Our target was a CIDE-N domain-containing protein from Eucarida, possibly just one domain of it. The site lay along a helical stretch offering phenylalanines and leucines among charged side chains, with a neighbouring helix and nearby loops.

Target sequence: MNKPVRVWSQDRKRRYGVVASSFNEAVQKGAAKLGLPDPTTVTLVLEEDGTAVDEDYWETIPPDTKLILLSGDEVWKPSPLSVPSNLLLVSDEPDSAIDDAQKACNLLNAIQDNPASVALLSLSDLEIIKDADLSSSDSSMKLQELCIEFYVKKKKEAEAMEFVDLLKEHLKGNE

We began with a three-helix, 70-residue minibinder: SPAAARRLLRRIDRFERYLRFMDRMIDRAKARFGPRVAATLALRLGYTPQKRYRLSQIAARGRRVLRALQ

Predicted complex (target, then binder):
Amino acid sequence: MNKPVRVWSQDRKRRYGVVASSFNEAVQKGAAKLGLPDPTTVTLVLEEDGTAVDEDYWETIPPDTKLILLSGDEVWKPSPLSVPSNLLLVSDEPDSAIDDAQKACNLLNAIQDNPASVALLSLSDLEIIKDADLSSSDSSMKLQELCIEFYVKKKKEAEAMEFVDLLKEHLKGNE
Amino acid sequence: SPAAARRLLRRIDRFERYLRFMDRMIDRAKARFGPRVAATLALRLGYTPQKRYRLSQIAARGRRVLRALQ
């Protein structure tokens, strides 16, 4: 069954409509419309929240859904005019000494319905969650563990990315 | 210098440990929250299979070059 969808570039500046009967057709037509050089590197995500769209999920999305095609190393980012409302309600201003444990609970509640939103948390937010004693439920503990892993990742990634750049530069000079 | 090459080889080892940490983080997310959450997280991080492969190739090539300088 043919499904009209909106296909946008990663930066949301280029926008087209395509009609596709399958996930693969949507990727091929979208990549062609957006001028992406290698459709095999393209991934499809929801524009609204970056949720990955695979072949099975394609069948469930409504007509005229906004999709972003991510090419190569591109990463989904929230719209500059839109911030997830659950993160806005949590507030990132820790100006009170009152109850870091409550702030951690609020942050976890804000992301529990979409755990990939851990990627939107600041290092300060992750530090609050990492240090909190949250033994109230199994689901809260699993989410806290993900946040702790993300904290560790953020502490290590700057060195890792700087080293990749250094190594690439040396390999260019020796090629 | 051989000392500089040894330092860089240790940094490659540390970088490869970071990649394995990332691999395990994504795998644990899949086990805990399902494949769609893990896929979305990997995409938001730019940690796609294609990127992962290229990073491994860069590390392997760097190791080969640095061993030749010892």

Nothing here was measured; every structure and outcome was predicted. A script made each candidate by changing the best design so far, the incumbent.

## Candidate 1

The way I saw it, valine in place of Phe21, with methionine in place of Val65, was a large predicted loss for binding. The ring had rested on target Glu149, Val152 and Lys153, and Val65 on target Leu171. No reliable pose emerged, so I couldn't apportion blame. The starting design stayed.

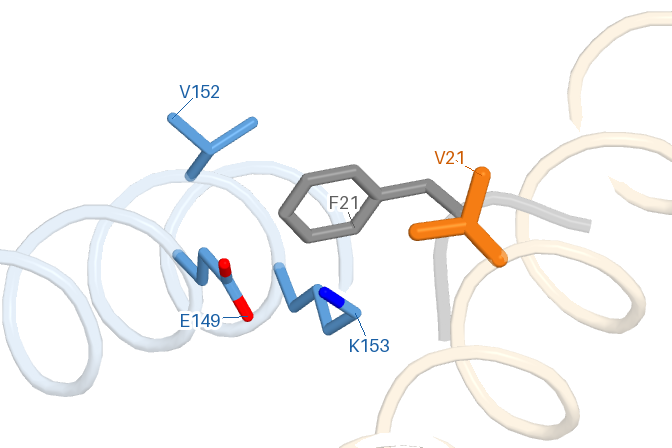
Valine (orange, new) in place of Phe21 (gray, old), with target Glu149, Val152 and Lys153 (blue). These views use one predicted model apiece and draw its polar contacts as dashes; some don't hold up in repeat predictions, and the text doesn't count them.

## Candidate 2

Valine in place of Leu41, phenylalanine in place of Leu45, arginine in place of Lys51 and phenylalanine in place of Val65 greatly weakened predicted binding. The shorter Val41 no longer reached target Phe150, Arg51 lost the salt bridge to target Asp73, and Phe65 traded target Leu171 for Asn174. Any of these might have mattered, and none was kept.

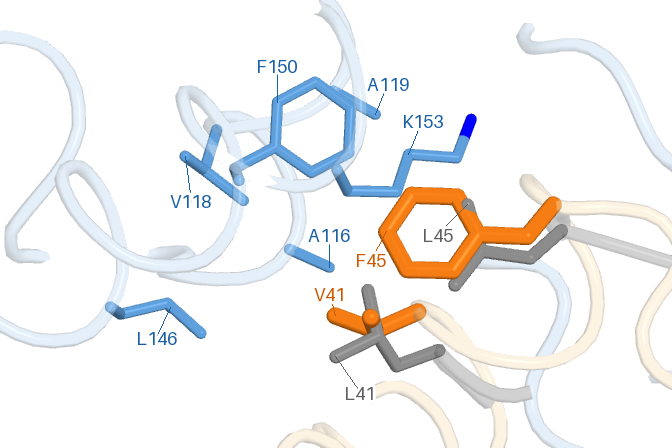
Valine in place of Leu41 and phenylalanine in place of Leu45, with target Ala116, Phe150 and Lys153.

## Candidate 3

Bearing tyrosine in place of Phe33 and methionine in place of Arg36, the binder was predicted to bind far less strongly, and was dropped. Phe33 had nestled among target Pro115, Lys142, Leu143 and Leu146, while Arg36 had touched target Thr51 and Tyr57. Perhaps that greasy pocket disfavoured a hydroxyl, but the new pose was too uncertain to tell.

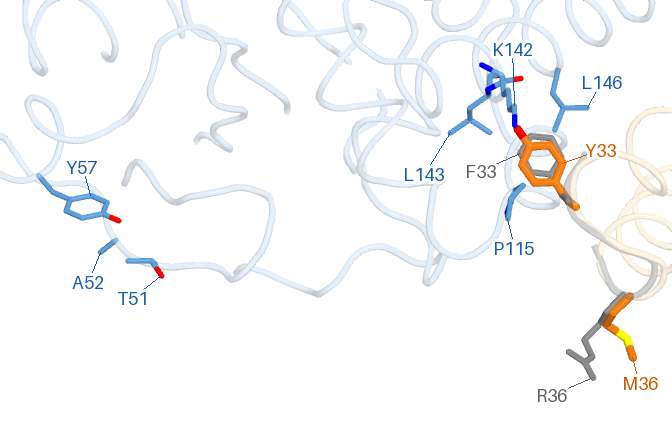
Tyrosine in place of Phe33 and methionine in place of Arg36, with target Thr51, Tyr57, Pro115 and Leu146.

## Candidate 4

With leucine in place of Ile12 and glutamate in place of Leu69, the candidate performed better in prediction and became the incumbent. Leu12 held target Phe163 but released Leu167. Position 69, previously without a steady partner, now hydrogen-bonded to target His170 and Asn174, and binder Leu66 settled against that histidine. I suspected this new polar anchor helped, though neither change was tested alone.

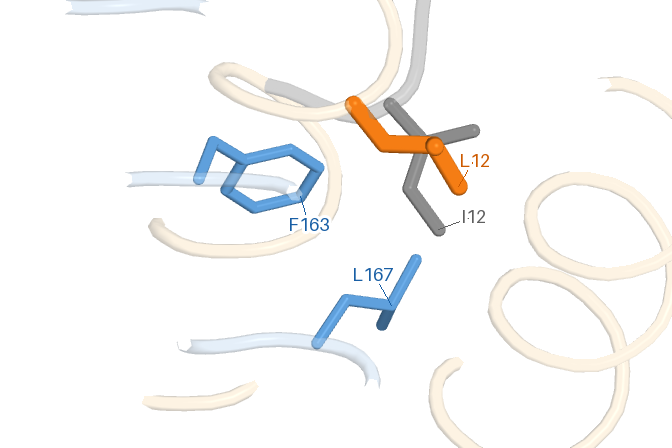
Leucine in place of Ile12, with target Phe163 and Leu167.

## Candidate 5

With asparagine in place of Arg32 and tyrosine in place of Leu43, the modelled interface became stronger, and both changes were carried forward. Asn32 still touched target Lys142 but gave up salt bridges to Glu145 and Glu149. Position 43 moved from target Thr43 and Ala52 to Lys77 and Pro78, plausible resting surfaces for a ring. Binder Arg36 also gained a salt bridge to target Glu47, so the second helix's new contacts may have outweighed the losses.

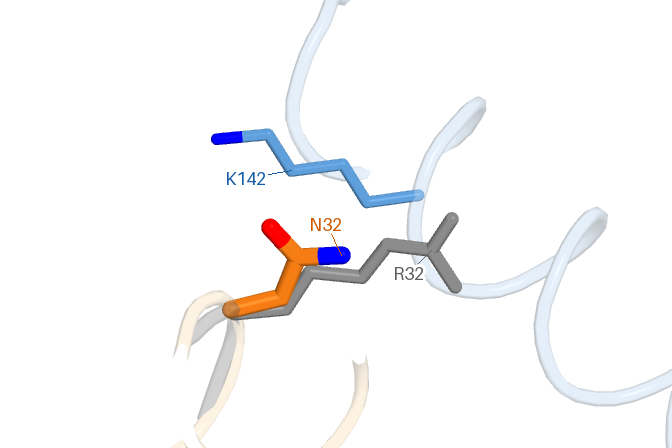
Asparagine in place of Arg32 near target Lys142, with the old binder laid onto the new pose.

## Candidate 6

With arginine in place of both Tyr43 and Leu45, predicted affinity came out behind, and the incumbent stood. Arg43 found no steady partner, while Arg45 still lay against target Phe150 but brought positive charge beside Lys153. Binder Arg36 also lost its bridge. Lost packing and repulsion were both plausible costs.

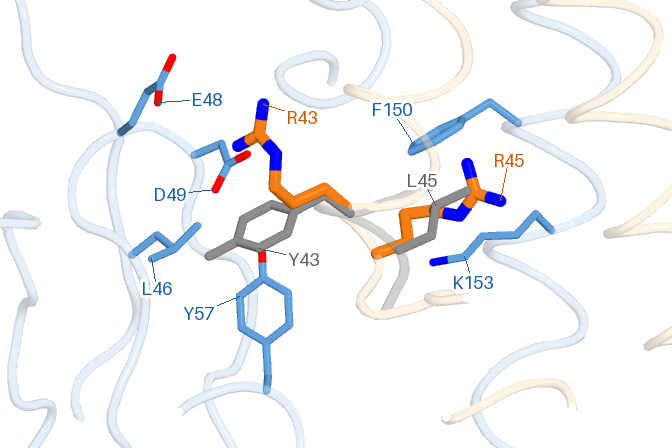
Arginine in place of Tyr43 and Leu45, with target Asp49, Phe150 and Lys153, and the old binder laid onto the new pose.

## Candidate 7

As I read it, arginine in place of Ala4, tyrosine in place of Arg44, alanine in place of Leu45 and leucine in place of Ile58 made a predicted gain for binding. Arg4 added a hydrogen bond to target His170, and Leu58 reached target Val164 while keeping Leu167 and Lys168, extending the hydrophobic contact. Tyr44 leaned on target Leu81, as the arginine had, and Ala45 merely grazed target Phe150 and Lys153. The credit couldn't be divided; all four entered the new incumbent.

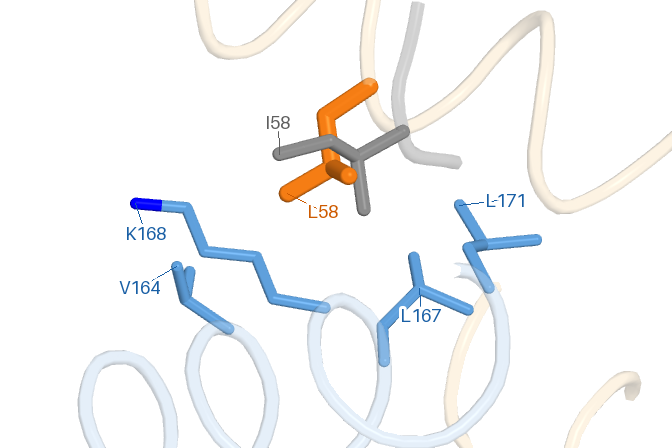
Leucine in place of Ile58, with target Val164, Leu167, Lys168 and Leu171.

## Candidate 8

Glutamate in place of Arg28 and isoleucine in place of Val37 left predicted binding about as it was, and neither was adopted. A salt bridge to target Glu149 became a pairing of like charges, while Ile37 kept valine's contacts with target Pro115 and Ala116. Perhaps that bridge was worth little, as is common where water screens charges.

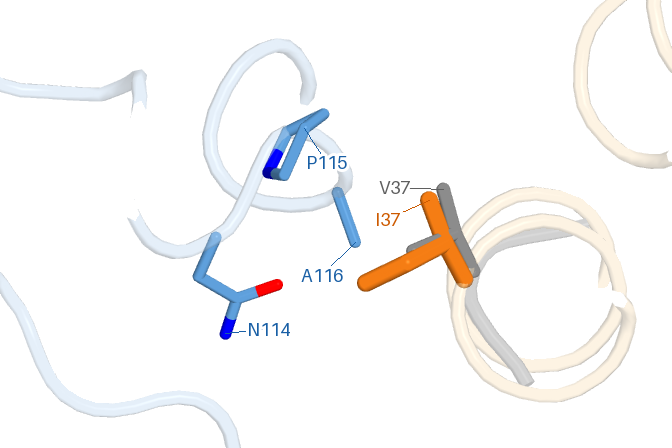
Isoleucine in place of Val37, with target Asn114, Pro115 and Ala116.

## Candidate 9

Carrying glutamate in place of Leu12, lysine in place of Ala39, glutamine in place of Tyr44 and isoleucine in place of Val65, the binder was expected to bind less strongly, and was set aside. The pose shifted: Lys39 left target Asp49 and Trp76 for a salt bridge with Asp54, and Gln44 left target Leu81 and hydrogen-bonded to the Asp49 backbone. Ile65 lost target Asn174. Glu12 put a charge against target Phe163, probably a poor match.

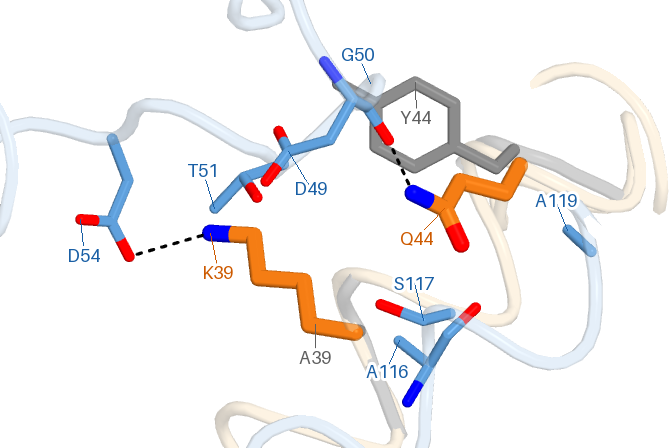
Glutamine in place of Tyr44 and lysine in place of Ala39, with target Asp49, Asp54 and Ala116, and the old binder laid onto the new pose.

## Candidate 10

With glutamate in place of Arg14 and isoleucine in place of Val37, predicted performance was on par with the incumbent, which stayed. Glu14 faced target Glu159 with like charge where a salt bridge had been, and Ile37 kept the same partners. This bridge also looked dispensable, unless isoleucine masked its loss.

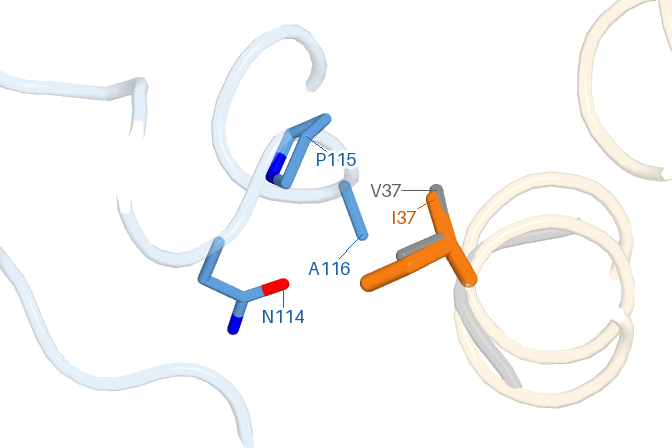
Isoleucine in place of Val37, beside target Asn114, Pro115 and Ala116.

## Candidate 11

With phenylalanine in place of Tyr18 and leucine in place of Phe33, the modelled interface became weaker, so the incumbent remained. Phe18 kept target Lys156, Glu157 and Ala160 and added Lys153. Leu33 held only target Pro115, losing Lys142, Leu143 and Leu146. An underfilled pocket seemed the likelier cause.

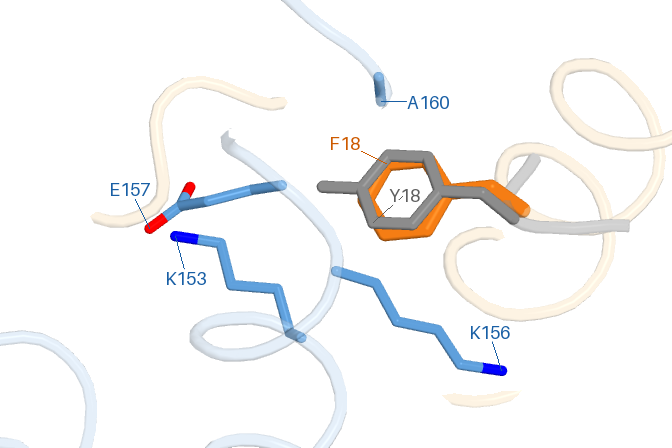
Phenylalanine in place of Tyr18, with target Lys153, Lys156, Glu157 and Ala160.

## Candidate 12

With leucine in place of Phe21 and isoleucine in place of Val37, computed affinity came out about even, and neither change was kept. Leu21 retained target Val152 but lost Glu149 and Lys153, while Ile37 added target Asn114. A ring at position 21 was apparently not essential here.

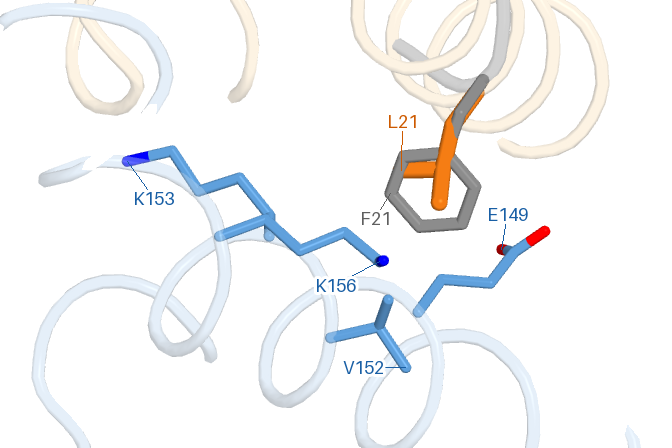
Leucine in place of Phe21, with target Glu149, Val152 and Lys153.

## Candidate 13

To my eye, proline in place of Leu12, methionine in place of Phe15, tryptophan in place of Met25 and leucine in place of Arg36 amounted to a large predicted loss. Trp25 gained target Leu146 and a hydrogen bond to Glu149, but Met15 lost target Val164, and Leu36 couldn't bridge to target Glu47. Pro12 still touched target Phe163, though proline may have strained the binder's first helix. All were discarded.

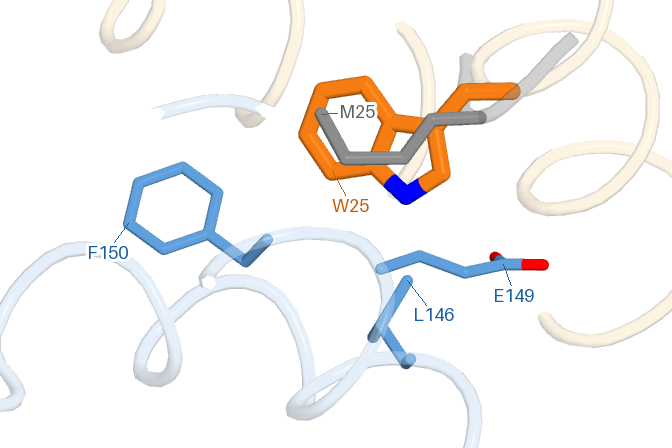
Tryptophan in place of Met25, with target Leu146, Glu149 and Phe150.

## Candidate 14

Isoleucine in place of Leu8 and glutamate in place of Val37 left predicted binding essentially unchanged, and the incumbent held. Ile8 kept target Leu166 and His170 and added Phe163. Glu37 lay against target Asn114 and Pro115 and hydrogen-bonded to the Ala116 backbone, which may explain why a charge was tolerated.

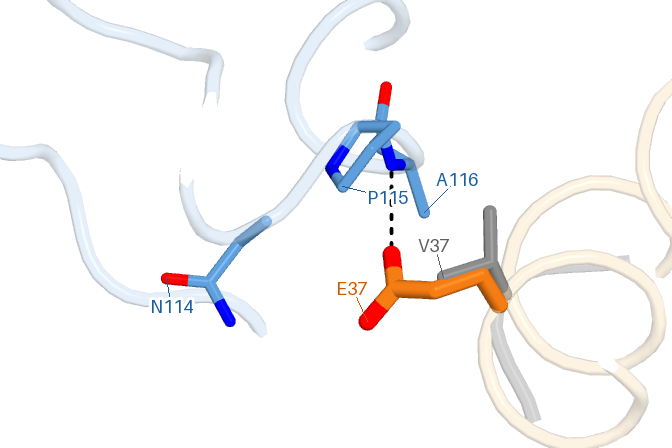
Glutamate in place of Val37, with target Asn114, Pro115 and Ala116.

## Candidate 15

Bearing isoleucine in place of Leu8, glutamine in place of Phe15, leucine in place of Phe33 and arginine in place of Ala39, the binder was predicted to bind far less strongly, and was rejected. There was no trustworthy pose to inspect. Phe15 had covered target Ala160, Phe163 and Val164, so removing it along with Phe33 plausibly cost two hydrophobic anchors.

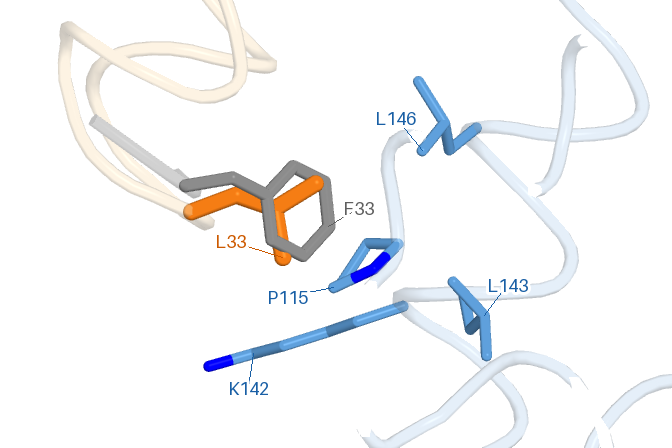
Leucine in place of Phe33, with target Pro115, Lys142, Leu143 and Leu146.

## What the target wanted

The best design was candidate 7, which also carried the changes from candidates 4 and 5 and was predicted to bind far better than the start.

Final sequence: SPARARRLLRRLDRFERYLRFMDRMIDRAKANFGPRVAATLAYYAGYTPQKRYRLSQLAARGRRVLRAEQ

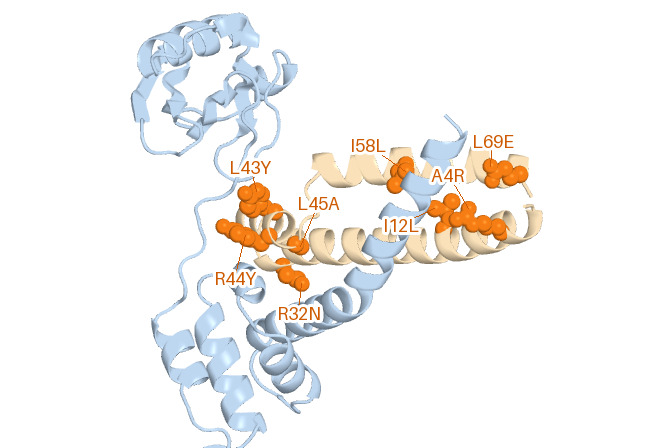
The final complex, target pale blue and binder pale orange, with side chains that differ from the start as orange spheres.

Because changes always came in groups, my lessons were inferences. The predictions favoured phenylalanine at binder position 33, between target Pro115 and Leu146, and at 15, against target Phe163 and Val164. Binder leucines at 12, 41 and 58 covered target Phe163, Phe150 and Leu167, respectively. Around that hydrophobic core, they favoured hydrogen-bonding side chains at binder positions 4 and 69 near target His170, tyrosines at 43 and 44 against a target loop, and arginine at 36 beside target Glu47.

Binder positions 14, 28 and 37 looked tolerant, and 21 accepted leucine. The predictions argued against replacing either anchoring phenylalanine, putting charge or proline at binder position 12, or placing positive charge at binder position 45 beside target Lys153.